# Swapping residues on a minibinder for a bacterial SUI1-related protein

The surface this binder covers includes the end of a helix, the loop that follows it, and neighbouring strands bearing lysines. It belongs to a bacterial protein related to translation initiation factor SUI1. The binder is a helical minibinder of 65 residues.

Target sequence: MADPKKPSSPFSSLASLRDALPAGPERAPAPAPSAPAAKDPFAAKIVVAKSRKGRGGKTVTTIAGIAEHALEAITKELKHALGTGATIEDGEIVVQGEHGPRIKQWLEQRGAKRVVLGS

Starting binder: SDDFDEFLEGIVESPTLTEAEAHENFRDFVDFERDEGVSEETLREYRREFLELARVVYERRRAAQ

The two are predicted to dock like this:
């Protein structure tokens, strides 16, 4: 004699109830994993290079690869550490004068692991 | 200006910067300011202020050695 009720799903109505999602508040989609909130300002390779700027071709030292969120703070710290002028241009720090080796050392002391002199 | 004030703060806050290096850095600063269009009258004022600050800073540093 066949059993009219299947024991493998005695709570089919429970499963149907879950499929028919109640009209109550739905949980919003789970937030995406947060972006790295404490991103290392030195995660990318940093290139410290001598260059020229202005009509006279004045010597500058450029620093590429520092995370954008850290550019302003690092520039201010560098100005105070070197006693020089510096600006931010196109996502790079531009330091007045030739300071490559000192900037490389300073960055390494701050925890930068991949700092190269580009010229 | 704000750029010059920050430059002077850098001189004060760089204890290993030599007097000669400070003068070299000031020359560079002035050259960049001139290219930005800062008047020679203003640059002359910057020089007066820099020379006075450098005199005080470096006299103090020599006395501490």
């Amino acid at each position: 004699m066949a059993d009219p009720k299947k024991p493998s799903s005695p709570f089919s109505s429970l499963a149907s109830l879950r499929d028919a999602l109640p009209a109550g508040p739905e949980r919003a989609p789970a937030p995406a994993p947060s972006a790295p909130a404490a991103k290392d300002p030195f995660a990318a390779k940093i290139v410290v290079a001598k260059s020229r700027k202005g009509r006279g071709g004045k010597t500058v030292t450029t620093i590429a690869g520092i995370a954008e969120h850290a550019l302003e703070a690092i520039t201010k710290e560098l100005k105070h550490a070197l006693g020089t002028g510096a600006t931010i241009e196109d996502g790079e720090i531009v330091v007045q004068g030739e300071h490559g080796p000192r900037i490389k050392q300073w960055l390494e002391q701050r925890g930068a692991k991949r700092v190269v002199l580009g010229s | 200006s704000d750029d010059f004030d920050e430059f002077l703060e850098g001189i004060v806050e760089s204890p290993t910067l030599t007097e000669a290096e400070a003068h070299e850095n000031f020359r560079d600063f002035v050259d960049f300011e001139r290219d930005e269009g800062v008047s020679e009258e203003t640059l002359r004022e910057y020089r007066r202020e820099f020379l006075e600050l450098a005199r005080v800073v470096y006299e103090r540093r020599r006395a501490a050695q």

All structures and binding effects here are computed, and however plausible, none has been measured. Every swap is on the binder, and each trial builds on the best design so far, initially the starting sequence.

## Trial 1: F7Y+E13I+S14K

In binder helix 1, Phe7 rests on target Thr84 and Glu13 hydrogen-bonds to target His80. Ser14, in the following loop, hydrogen-bonds to the target backbone at His80, Ala81 and Gly83.

The F7Y+E13I+S14K variant shows much poorer predicted binding, with no reliable placement on the target. Isoleucine cannot keep the glutamate's hydrogen bond, and lysine may be too long for the serine's spot.

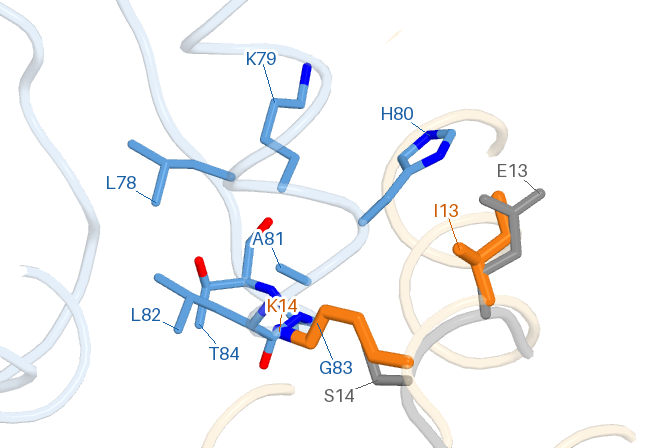
S14K and E13I overlaid on the earlier pose near target His80, Ala81 and Gly83, with old side chains gray, new ones orange and target residues blue. Only one of the repeated predictions is pictured each time, with dashes for its possible hydrogen bonds; some don't hold up in repeat predictions, and the text doesn't count them.

## Trial 2: S14N+E24S

Binder Ser14 bonds to the backbone at the end of the target helix, while Glu24 in binder helix 2 has no lasting target contact.

If you make S14N+E24S, predicted binding goes down. Asn14 keeps the bond to target Ala81 but loses those to His80 and Gly83, and Ser24 finds no steady partner. The likelier cause is a poorer fit of the larger asparagine.

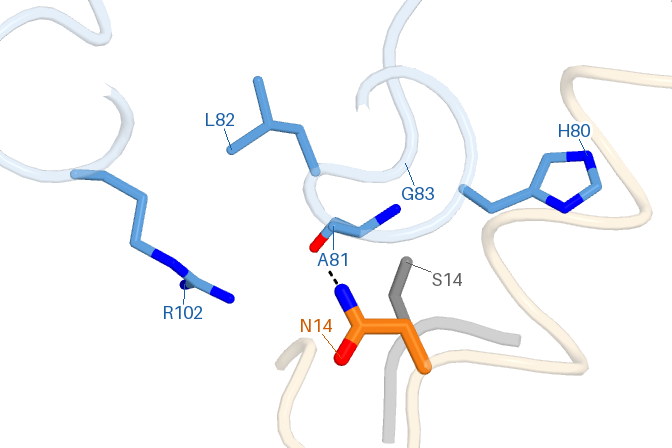
S14N beside target His80, Ala81 and Gly83.

## Trial 3: L17I+D35R

Leu17 in the binder loop grazes target Leu82 and Gly83, and Asp35 in helix 2 forms a salt bridge with target Lys58.

With L17I+D35R on the binder, predicted binding is far below the best design so far, and no dependable pose emerges. Arginine puts a positive charge beside a lysine, plausibly turning attraction into repulsion, though the loop swap may also contribute.

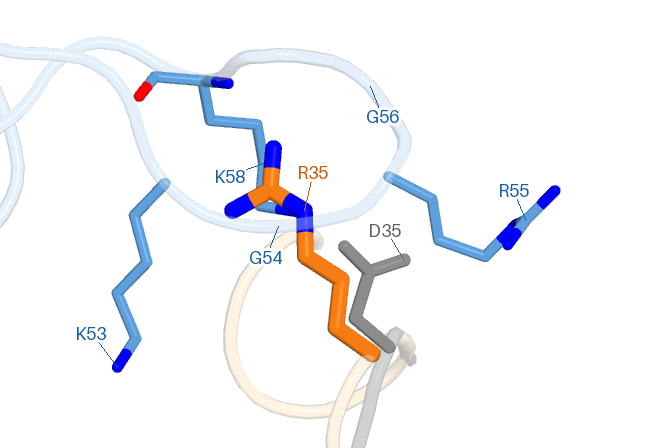
D35R overlaid on the earlier pose near target Lys53, Arg55 and Lys58.

## Trial 4: I11S+S14Y+F32D

Binder Ile11 brushes target Gly83, and Ser14 bonds to the nearby target backbone. Phe32, in binder helix 2, lies across target Lys53, Lys58, Val60 and Gln96.

As a result of I11S+S14Y+F32D, much predicted affinity is lost, and the binder's placement becomes uncertain. Aspartate might seem suited to lysines, but their long carbon stems probably favor a ring. Tyrosine may also crowd the loop.

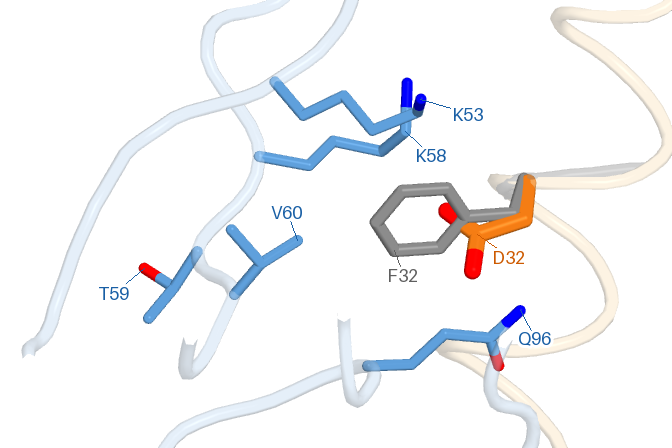
F32D overlaid on the earlier pose among target Lys53, Lys58, Val60 and Gln96.

## Trial 5: G10Y+F32N

Gly10 in binder helix 1 sits lightly against target Lys79, His80 and Gly83, while Phe32 covers the target strands.

The G10Y+F32N variant shows far weaker computed binding and no trustworthy pose. Glycine may be what lets the helix approach closely, and asparagine lacks the ring's broad nonpolar face. Either swap could account for the drop.

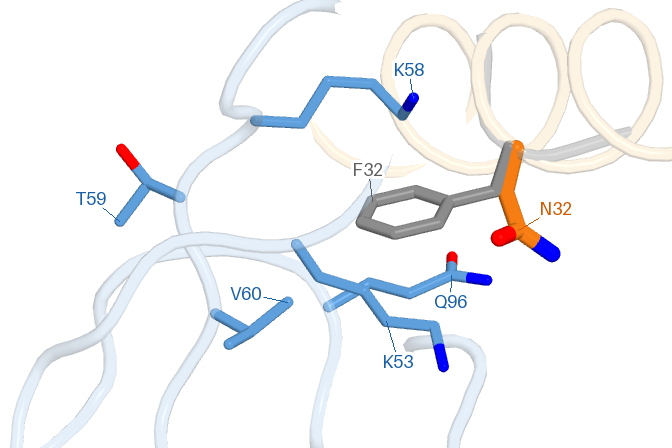
F32N overlaid on the earlier pose near target Lys58, Val60 and Gln96.

## Trial 6: S14A+T16Y

Both swaps fall in the binder loop, where Ser14 hydrogen-bonds to the target backbone and Thr16 just reaches target Arg102.

If you make S14A+T16Y, predicted binding goes up, and both swaps are carried forward. Ala14 makes a backbone-to-backbone hydrogen bond with target His80 and nestles against Leu82, while Tyr16 only grazes target Arg102. Elsewhere, binder Glu6 gains a hydrogen bond to target His80, and Phe32 loses its contact with target Lys53. A small nonpolar residue may seat the loop better, but the effects of the two swaps cannot be separated.

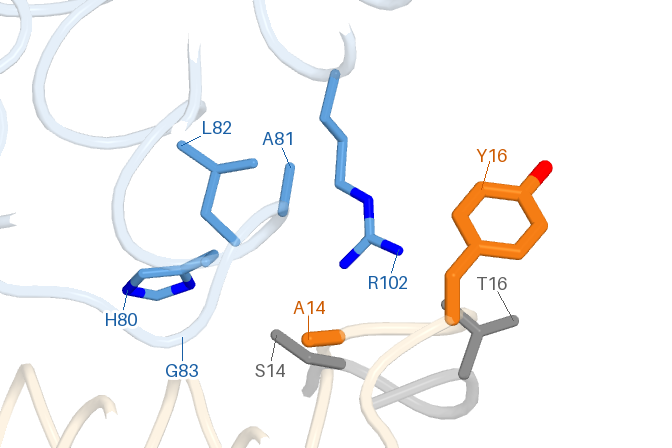
S14A and T16Y near target His80, Leu82 and Arg102.

## Trial 7: F7Y+G10I

Binder Phe7 now lies against target Gly83 and Thr84, with Gly10 skimming target Lys79, His80 and Gly83.

F7Y+G10I puts predicted binding far below the best design so far, leaving no reliable pose. A branched side chain at position 10 could wedge the helix away, and the added hydroxyl at position 7 may lack room or a partner.

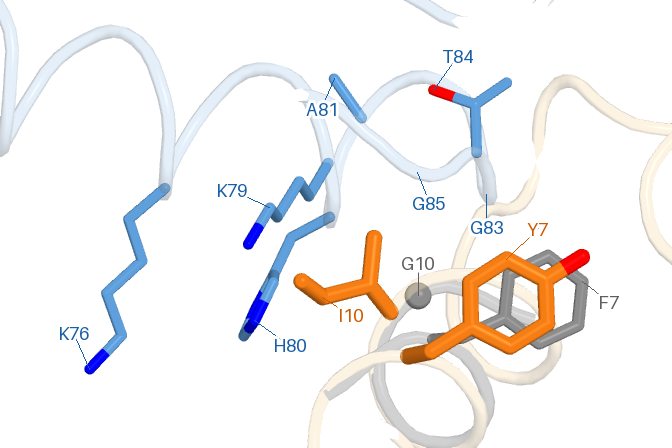
G10I and F7Y overlaid on the earlier pose near target Lys79, His80, Gly83 and Thr84.

## Trial 8: E6M+F32V+D35E

Binder Glu6 pairs with target Lys79 and hydrogen-bonds to His80. Phe32 covers target Lys58, Val60 and Gln96, and Asp35 pairs with that same lysine.

As a result of E6M+F32V+D35E, a great deal of modelled affinity is lost, and no clear binding mode remains. Methionine gives up a charge, valine covers less surface, and glutamate moves its charge outward. Any of these could contribute.

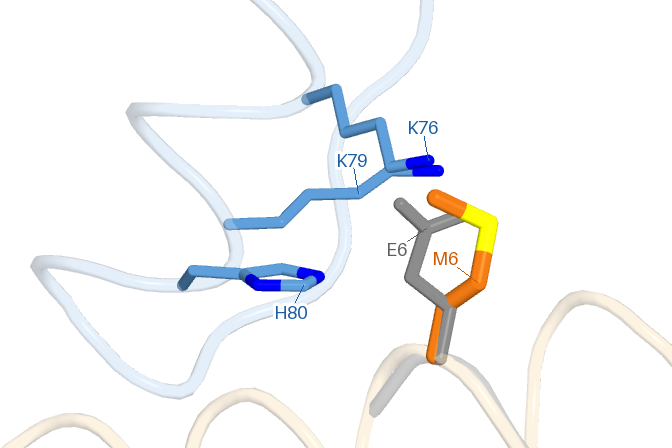
E6M overlaid on the earlier pose near target Lys76, Lys79 and His80.

## Trial 9: E9K+L17E+D31N

Glu9 in binder helix 1 leans on target His80, Leu17 brushes target Leu82 and Gly83, and Asp31 in helix 2 touches target Lys58.

The E9K+L17E+D31N variant shows much poorer predicted binding, without a dependable pose. Removing two acids that face a basic surface probably hurts, and a charge in place of leucine may unsettle the binder loop.

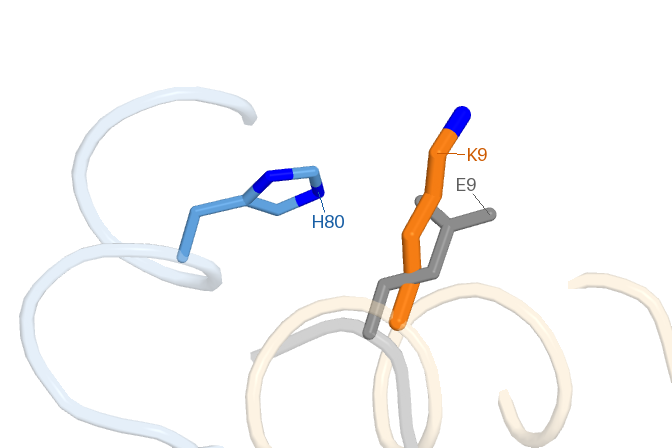
E9K overlaid on the earlier pose beside target His80.

## Trial 10: E9N+D35H+E36Y

Binder Glu9 contacts target His80, and Asp35 forms the salt bridge to target Lys58. Its helix 2 neighbour Glu36 has no steady partner on the target.

If you make E9N+D35H+E36Y, expected binding goes down sharply, and the binder cannot be placed with confidence. All three swaps remove negative charge, which likely weakens attraction to this lysine-rich site.

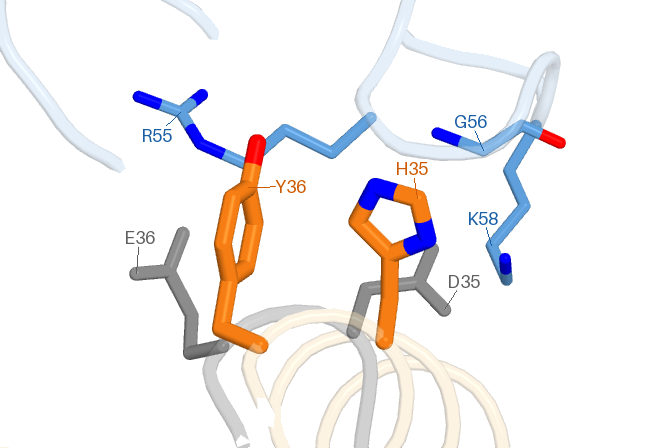
D35H and E36Y overlaid on the earlier pose near target Arg55 and Lys58.

## Trial 11: I11L+E21P

Binder Ile11 lightly touches target Gly83. Glu21, early in helix 2, forms a salt bridge with target Arg102 in the best design so far.

With I11L+E21P, computed binding is far down against that design, and the pose is unresolved. Proline removes the charge and can distort a helix, making it the likelier culprit, although leucine is not tested alone.

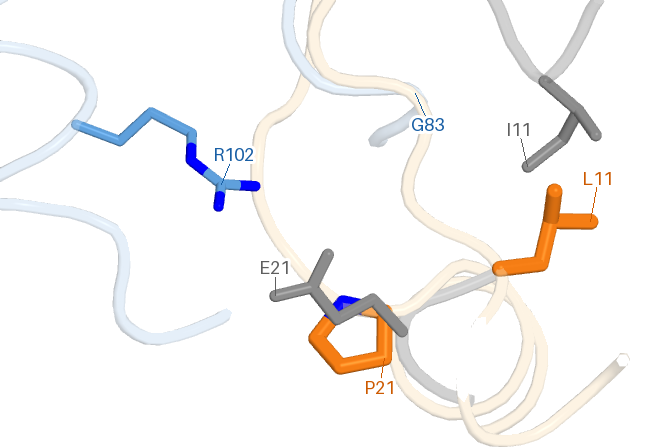
I11L and E21P overlaid on the earlier pose near target Gly83 and Arg102.

## Trial 12: E9L+G10N+F32Y

Binder Glu9 rests on target His80, Gly10 skims the same helix end, and Phe32 lies on target Lys58, Val60 and Gln96.

As a result of E9L+G10N+F32Y, predicted affinity falls steeply, and no new contacts can be trusted. Tyrosine preserves the ring, so the damage may come from filling the glycine's space or losing the acid, though the hydroxyl could matter too.

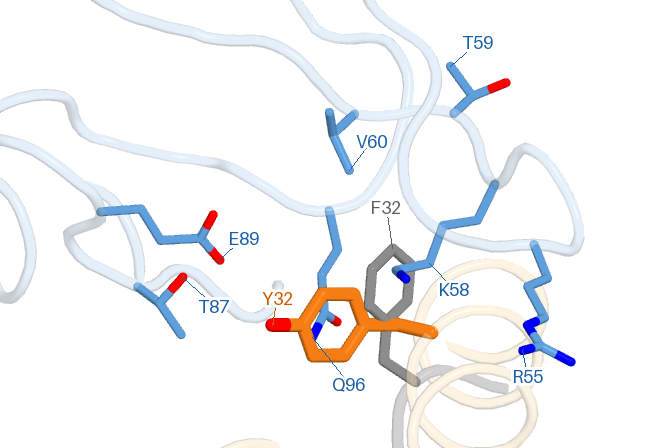
F32Y near target Lys58, Val60 and Gln96.

## Trial 13: N25H+D35L

Asn25 in binder helix 2 hydrogen-bonds to the backbone of target Leu82 and Gly83 and sits against Gly83 and Thr84. Asp35 pairs with target Lys58.

The N25H+D35L variant shows far poorer modelled binding, with an uncertain pose. Histidine probably cannot reproduce the amide's hydrogen-bond geometry, and leucine cannot form a salt bridge.

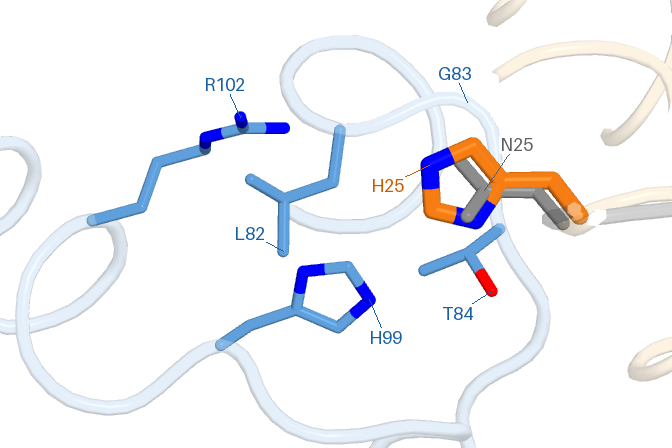
N25H beside target Leu82, Gly83 and Thr84.

## Trial 14: P15K+D28N+E49R

Pro15 in the binder loop grazes target Ala81, and Asp28 in helix 2 brushes target Gln96 and Gly97. Glu49 in helix 3 makes no lasting target contact.

If you make P15K+D28N+E49R, predicted binding goes up, and all three swaps are kept. Lys15 and Arg49 have no steady target partners, and Asn28 keeps the same faint contacts. The pose shifts, however: Tyr16 settles onto target Leu82, while Ala14 loses its backbone bond to target His80 and Asn25 its packing against target Gly83. Replacing proline may let the loop rearrange, but the new residues' own contacts do not explain the gain.

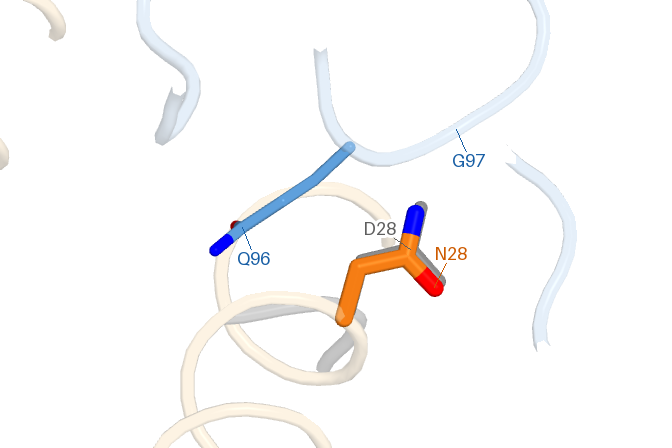
D28N beside target Gln96 and Gly97.

## Trial 15: I11V+F29Q+F32I

Binder Ile11 now presses on target Gly83. In helix 2, Phe29 grazes target Gly85 and Gln96, and Phe32 covers the target strands.

I11V+F29Q+F32I leaves predicted binding far below the best design so far, with no convincing pose. Each swap trims nonpolar surface, which could loosen both the interface and the packing between the binder's helices.

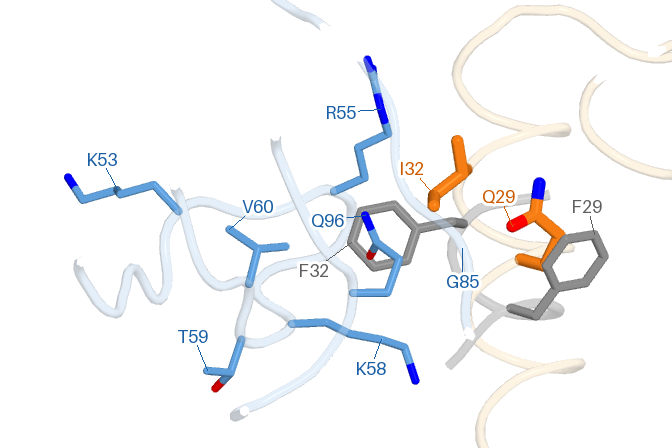
F32I and F29Q near target Lys58, Val60, Gly85 and Gln96.

## Trial 16: D31G+D35N

Binder Asp31 touches target Lys58. Asp35 now forms salt bridges with target Arg55 and Lys58, and also meets Arg55 through packing and a backbone hydrogen bond.

As a result of D31G+D35N, much computed affinity is lost. Neither new residue holds a target contact, the pose shifts, and binder Glu6 and Glu9 let go of target His80. Asparagine is about the size of aspartate, which suggests that charge matters here, though glycine may also weaken the helix.

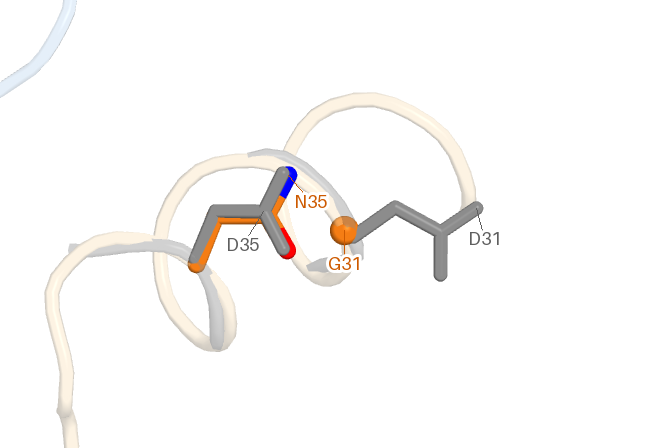
D35N and D31G, with the old binder overlaid on the new pose.

## Trial 17: L17Y+N28E

Both binder residues make only faint contacts, Leu17 with target Leu82 and Gly83, and Asn28 with target Gln96 and Gly97.

The L17Y+N28E variant shows much weaker predicted binding and cannot be placed reliably. The old contacts offer little explanation, but both replacements are larger and may simply lack room.

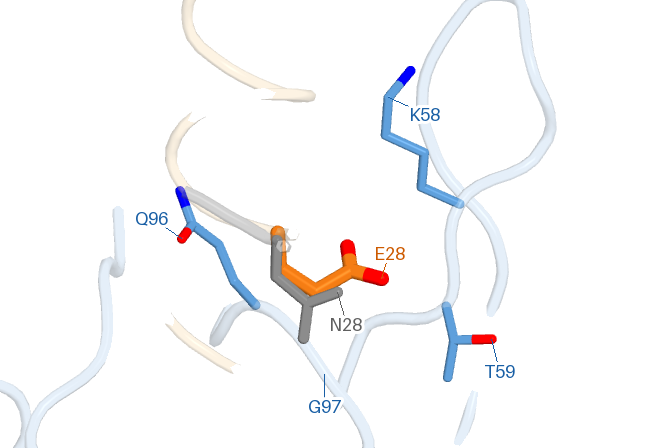
N28E overlaid on the earlier pose near target Lys58, Gln96 and Gly97.

## Trial 18: A14G+N25D

Binder Ala14 lightly touches the target from His80 through Gly83, and Asn25 hydrogen-bonds to the backbone of target Leu82 and Gly83.

If you make A14G+N25D, predicted binding goes far down, with no dependable pose. Aspartate lacks the amide group that can donate hydrogen bonds to backbone carbonyls, a plausible cause. Glycine may also make the loop too flexible.

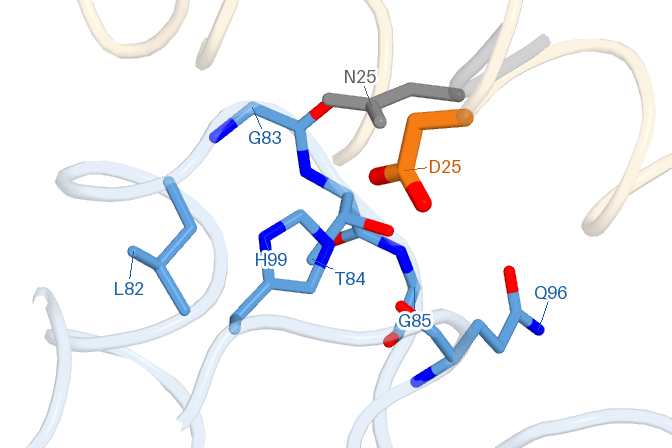
N25D overlaid on the earlier pose near target Leu82, Gly83 and Thr84.

## What this target wants from a binder

The best design overall comes from trial 14 and carries S14A+P15K+T16Y+D28N+E49R. It is predicted to bind far better than the start, with a confidently modelled interface.

Final binder: SDDFDEFLEGIVEAKYLTEAEAHENFRNFVDFERDEGVSEETLREYRRRFLELARVVYERRRAAQ

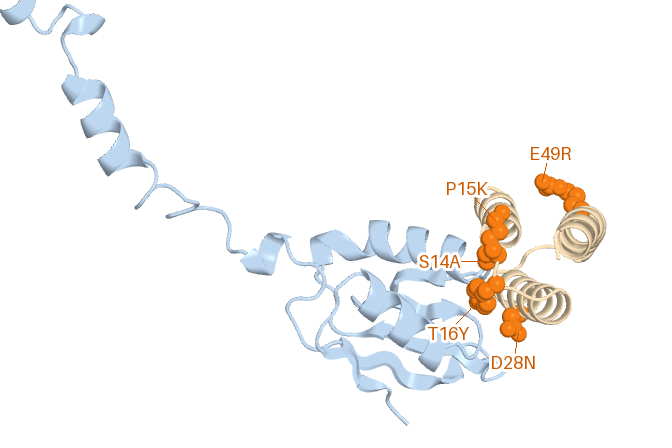
The final complex, with the target pale blue, the binder pale orange and side chains that differ from the start as orange spheres.

Because the swaps come in groups, the preferences at single positions are inferences. The predictions favor acids facing the target's basic and polar side chains: binder Glu6 at target Lys79, Glu9 and Glu13 at target His80, Asp31 at target Lys58, and Asp35 at target Arg55 and Lys58.

They also favor broad nonpolar contacts, with binder Phe32 over target Lys58, Val60 and Gln96, Phe7 and Ile11 around target Gly83, and Tyr16 on target Leu82 and Arg102. Near the end of the target helix, they favor small residues at binder positions 10 and 14 (glycine and alanine, respectively) and an asparagine at 25 to bond with the target backbone.

The changes to avoid, by these predictions, are adding bulk at binder positions 10 or 14, shrinking Phe32, replacing Asn25, and neutralizing or reversing the interface acids.